The target is a class I SAM-dependent methyltransferase from Methylobacterium: MDEETARLVRGSSPESMDVCEISGDAWNDFAEWKSYTSKAYPDFDVCNDPFEQKYDLIVAEQVFEHVRYPWRAAKNMFDGLKEGGYALITTPFIFHIHPTPLDCWRWTPQGMGFMLEDSGFKPENIVTGGWGNYECFLQHAIDQSHAPAVAEHHPMTNHGHIPQMVWGYARKV

The starting antibody Fv, numbered sequentially along each chain, is: VH: EVQLVQSGAEVKKPGASVKVSCKASGFDPSYPIVHWVRQRPGQGLEWIGWINILSLRTMFDPKFQGKARITVDASISTAYLELSRLRSDDTAVYYCSRVVMKYWGQGTLVTVSS VL: AVVMTQTPLSLPVTLGQPASISCKSSQSLLRLIGLSRLNWFQQRPGQSPKRLIYLISIRSSGVPDRFSGSGSGTDFTLKISRVEAEDLGVYYCWQGQYSPGTFGQGTKLEIK

All structures and outcomes here are computed predictions about the interface, not measurements.

What does heavy-chain I33Y do in CDR-H1? It is computed to be unfavorable. The parent's isoleucine rests against target D29, while the tyrosine design cannot be placed reliably. The ring may be too bulky for this spot.

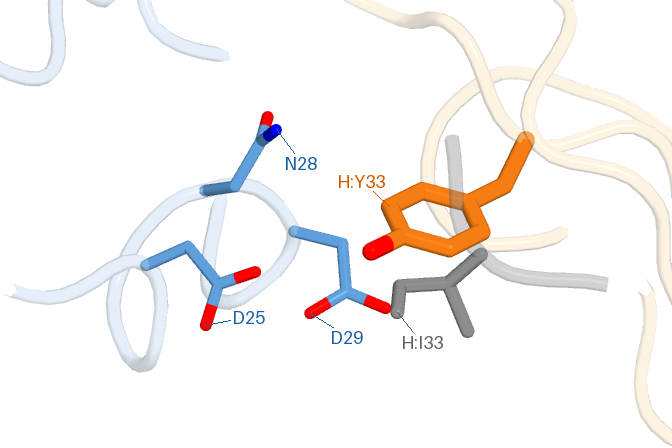
Heavy-chain I33Y beside target D25, N28 and D29, with the old side chain gray, the new one orange and the target blue. In every panel, a dashed line is a polar contact in that particular model; the discussion ignores those that don't recur across predictions.

How does heavy-chain V100A fare in CDR-H3? This substitution is computed to be strongly unfavorable. Valine contacts target D29 and A31, and its backbone hydrogen-bonds to D29. Alanine could in principle keep that bond, so lost side-chain packing is the likelier cause, though its pose is uncertain.

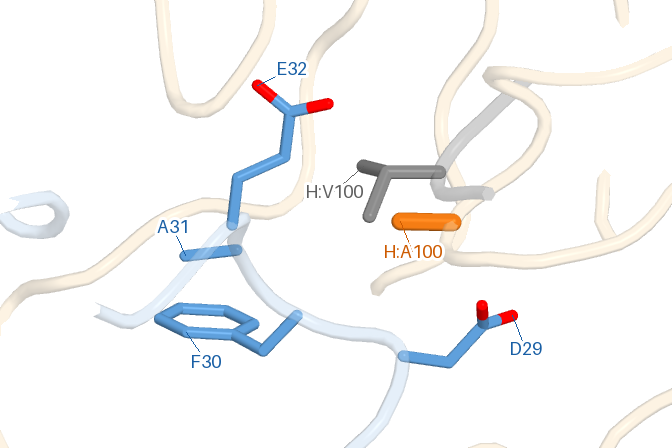
Heavy-chain V100A with target D29, F30, A31 and E32.

What about heavy-chain H35F + light-chain L35E? The pair is computed to be very unfavorable, with no dependable pose. Phenylalanine cannot make the histidine's hydrogen bond to target D29, and glutamate puts a charge where the CDR-L1 leucine meets hydrophobic target residues V9, W27 and F30. Either could be responsible.

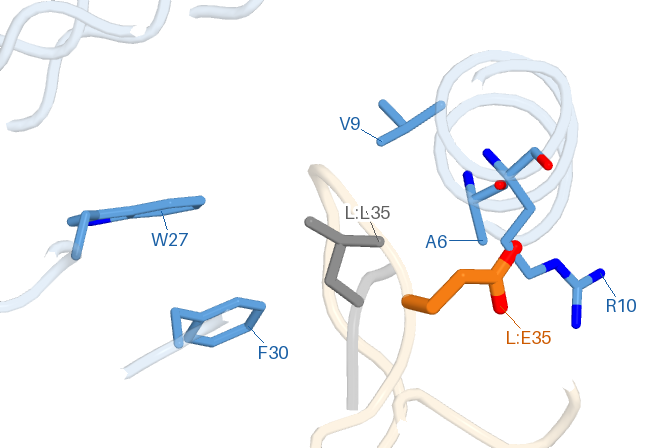
Light-chain L35E, overlaid on the parent's pose, near target V9, W27 and F30.

What comes of heavy-chain I33G + light-chain L30R? The result is computed to be unfavorable, and the geometry is unclear. Glycine removes the side chain lying against target D29 and may loosen CDR-H1. Light-chain L30 has no consistent target contact, but an arginine there could still contribute.

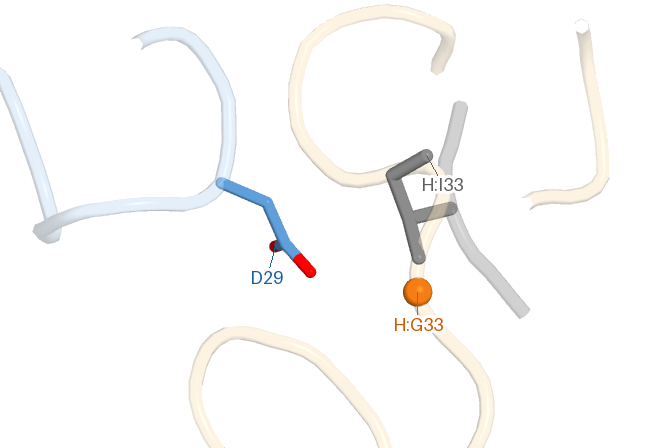
Heavy-chain I33G next to target D29.

And light-chain I33R + L55M? Together they are computed to be strongly unfavorable. In the parent, I33 in CDR-L1 lies against target W27 and Y169, and L55 in CDR-L2 against target F30 and A31. The new contacts are unresolved. Burying arginine's charge is plausibly costly, though the flexible methionine may also fit less well.

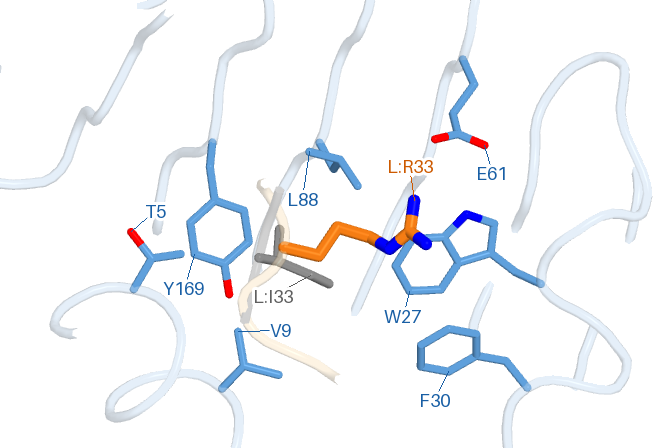
Light-chain I33R, overlaid on the parent's pose, near target V9, W27 and Y169.

What happens with light-chain Q27I + I58G? The design is computed to be about neutral, so the parent stays. In CDR-L1, Q27 only grazes target M156, whereas isoleucine settles against target A151. In CDR-L2, glycine gives up I58's contact with target P14. A gain and a loss may cancel, or neither may matter much.

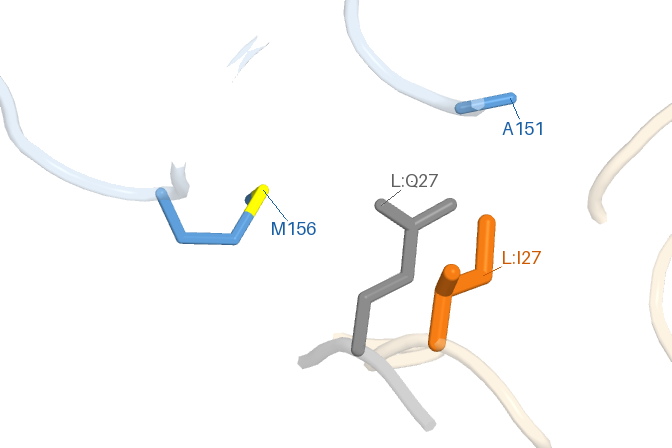
Light-chain Q27I with target A151 and M156.

How does heavy-chain V99I compare? It is computed to be unfavorable. This CDR-H3 valine sits against target E32. Isoleucine is only one carbon larger, which suggests limited room, although the prediction is too uncertain to show a clash.

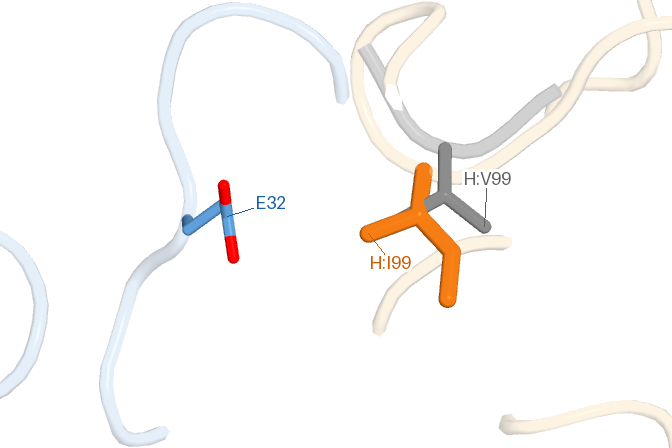
Heavy-chain V99I beside target E32.

What do heavy-chain S30K + K102E do? The combination is computed to be highly unfavorable and lacks a reliable pose. S30 in CDR-H1 hydrogen-bonds to target N28 through its backbone, as lysine also could. K102 in CDR-H3 forms a salt bridge with target E32, so charge repulsion is a reasonable suspect, though the pair does not isolate it.

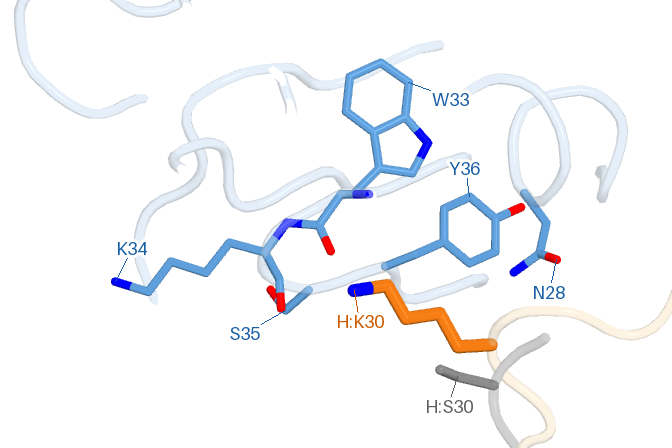
Heavy-chain S30K, overlaid on the parent's pose, near target N28, W33 and Y36.

What about heavy-chain V100S + light-chain I33V? These substitutions are computed to be strongly unfavorable. Serine is smaller and more polar than the valine touching target D29 and A31, while the light-chain change shortens a side chain reaching target W27 and Y169. Packing may suffer at both sites, but neither can be modelled with confidence.

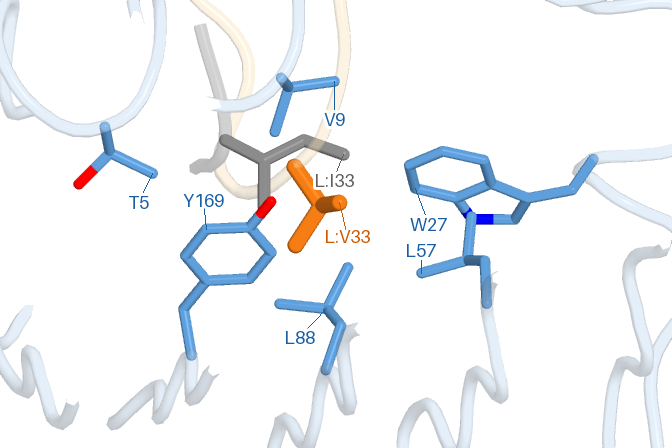
Light-chain I33V, overlaid on the parent's pose, near target W27, L88 and Y169.

How does heavy-chain K102I fare alone? It is computed to be very unfavorable. Lysine both lies against target E32 and pairs with its charge. Wherever isoleucine ends up, it cannot form that salt bridge, which suggests that losing the positive charge is costly even without reversing it.

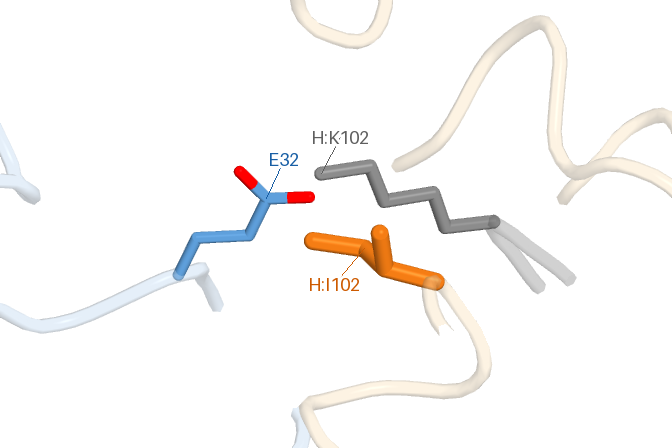
Heavy-chain K102I next to target E32.

What follows from heavy-chain Y31N + light-chain L35G? The effect is computed to be strongly unfavorable, with no settled pose. Y31 in CDR-H1 leans on target E32 and hydrogen-bonds to the backbone of target W33, while L35 covers target V9, W27 and F30. Both replacements are smaller, and glycine probably leaves that hydrophobic patch uncovered.

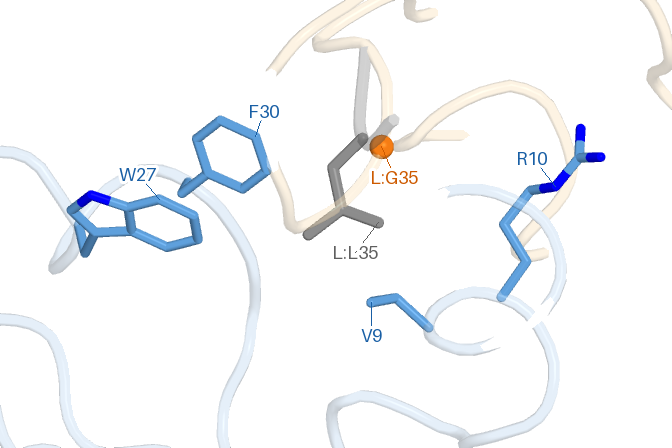
Light-chain L35G, overlaid on the parent's pose, near target V9, R10, W27 and F30.

What does heavy-chain R57Y do in CDR-H2? It is computed to be highly unfavorable. The arginine only brushes target D25 and the tyrosine's placement is uncertain, so the contacts do not explain so large an effect. Lost attraction to the acidic surface is one possibility.

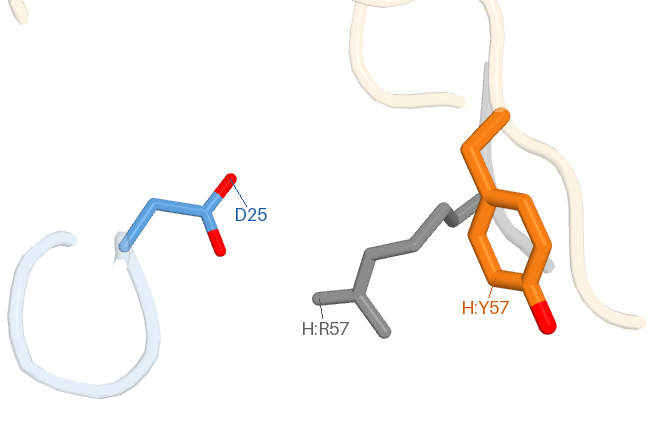
Heavy-chain R57Y beside target D25.

And heavy-chain I33H + light-chain L55F? This design is computed to be very unfavorable, and its pose is unresolved. Rings replace the aliphatic side chains touching target D29 and target F30 and A31, respectively. Every design that changes heavy-chain I33 falls behind, hinting that isoleucine's shape matters, although L55F may share the blame here.

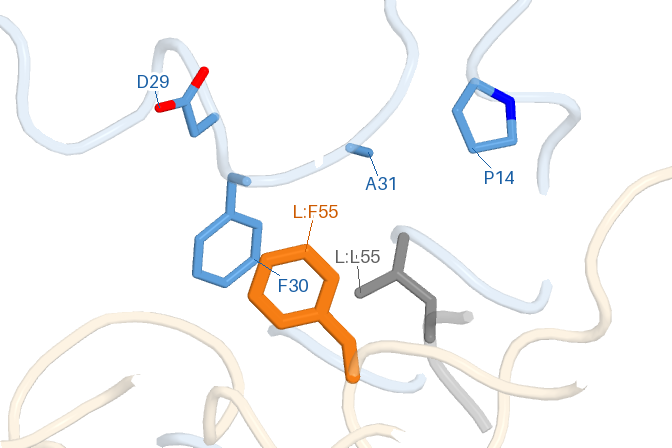
Light-chain L55F with target P14, D29, F30 and A31.

What happens with light-chain I33T alone? The substitution is computed to be strongly unfavorable. Threonine keeps isoleucine's branching but is shorter and polar, and it finds no reliable placement. Along with the arginine and valine designs, this suggests that target W27 and Y169 prefer a nonpolar partner with isoleucine's full reach.

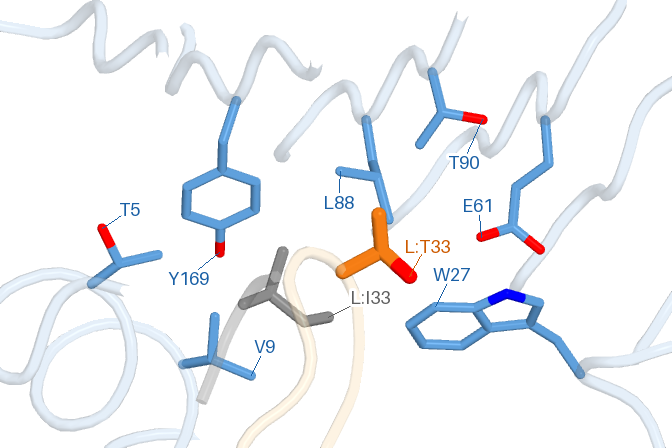
Light-chain I33T, overlaid on the parent's pose, near target V9, W27 and Y169.

How does heavy-chain P32Y fare in CDR-H1? It is computed to be strongly favorable and becomes the parent. Proline simply rests against target N28. Tyrosine keeps that contact, adds a backbone hydrogen bond to N28 and reaches target Y36. Replacing proline frees a backbone NH, and the ring offers a broad packing surface, so both may help. Light-chain L55 loses touch with target A31, apparently an affordable cost.

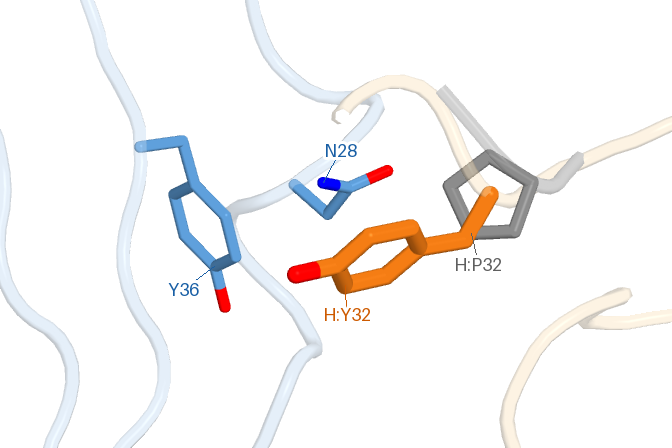
Heavy-chain P32Y with target N28 and Y36.

What do light-chain Q27E + Y54R do on this parent? They are computed to be very unfavorable and are not kept. In the parent, Q27 now contacts target A151 and hydrogen-bonds to the backbone of target E152, while framework Y54 lies against target A31. The new pose is uncertain, but glutamate may be repelled by E152, and arginine may not reproduce the ring's packing.

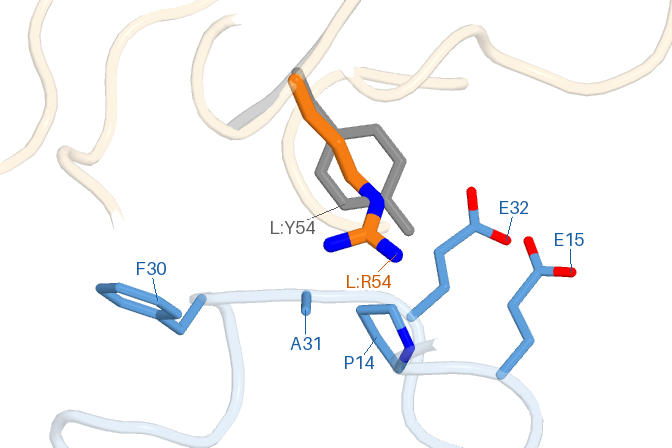
Light-chain Y54R, overlaid on the parent's pose, near target E15, A31 and E32.

What about heavy-chain Y31R + N52S? The pair is computed to be favorable and is carried forward. Arginine trades tyrosine's packing against target E32 for a hydrogen bond to the backbone of target A31, and its charge may suit the acidic surroundings. In CDR-H2, serine preserves asparagine's hydrogen bond to target D25.

Elsewhere, light-chain Y54 gains a hydrogen bond to target E15. Heavy-chain V100 loses contact with target F30, light-chain L32 with target T90, and light-chain Q27 drops its bond to target E152. Neither substitution can be credited alone.

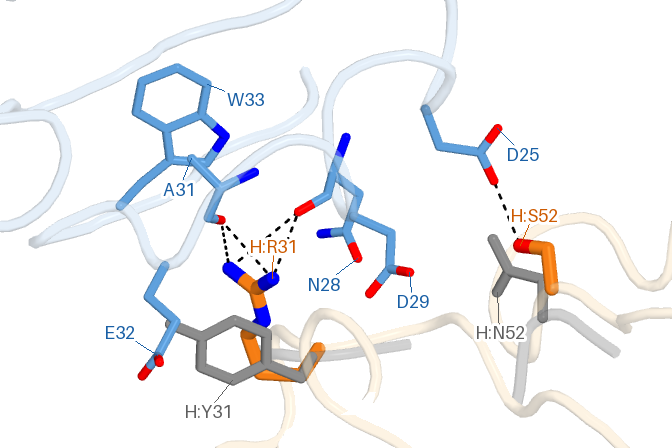
Heavy-chain Y31R + N52S with target D25, D29, A31 and E32.

The best design overall carries heavy-chain Y31R + P32Y + N52S and is computed to be far more favorable than the start, with a confidently predicted interface: VH: EVQLVQSGAEVKKPGASVKVSCKASGFDPSRYIVHWVRQRPGQGLEWIGWISILSLRTMFDPKFQGKARITVDASISTAYLELSRLRSDDTAVYYCSRVVMKYWGQGTLVTVSS VL: AVVMTQTPLSLPVTLGQPASISCKSSQSLLRLIGLSRLNWFQQRPGQSPKRLIYLISIRSSGVPDRFSGSGSGTDFTLKISRVEAEDLGVYYCWQGQYSPGTFGQGTKLEIK

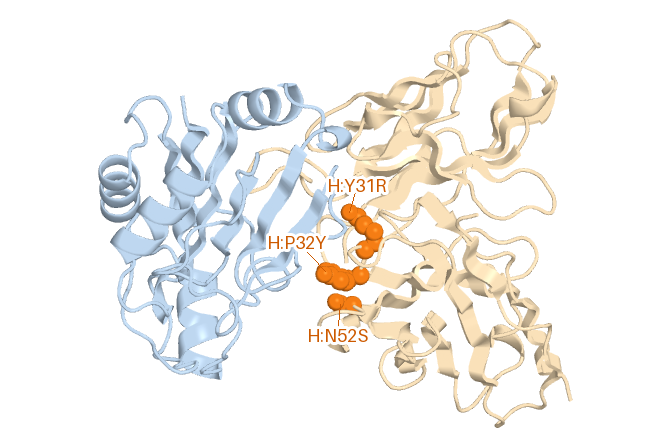
The final complex, with the target pale blue, the antibody pale orange and the substituted side chains as orange spheres.

The predictions favor a binder that meets the target's acidic loop, D25 to E32, with positive charges and hydrogen bonds. Target D25 pairs with heavy-chain S52 and R57, target D29 with heavy-chain H35 and light-chain R37, and target E32 with heavy-chain K102 and light-chain R51. The clearest gain is tyrosine at heavy-chain position 32, against target N28 and Y36. Arginine at heavy-chain 31 and serine at 52 are favored as a pair.

They also favor closely fitted aliphatic side chains: heavy-chain I33, V99 and V100 along that loop, and light-chain I33 and L35 on the target's hydrophobic patch of V9, W27, F30 and Y169. They argue against resizing these residues, putting polar or charged groups on that patch, or giving up the positive side chains at heavy-chain 57 and 102.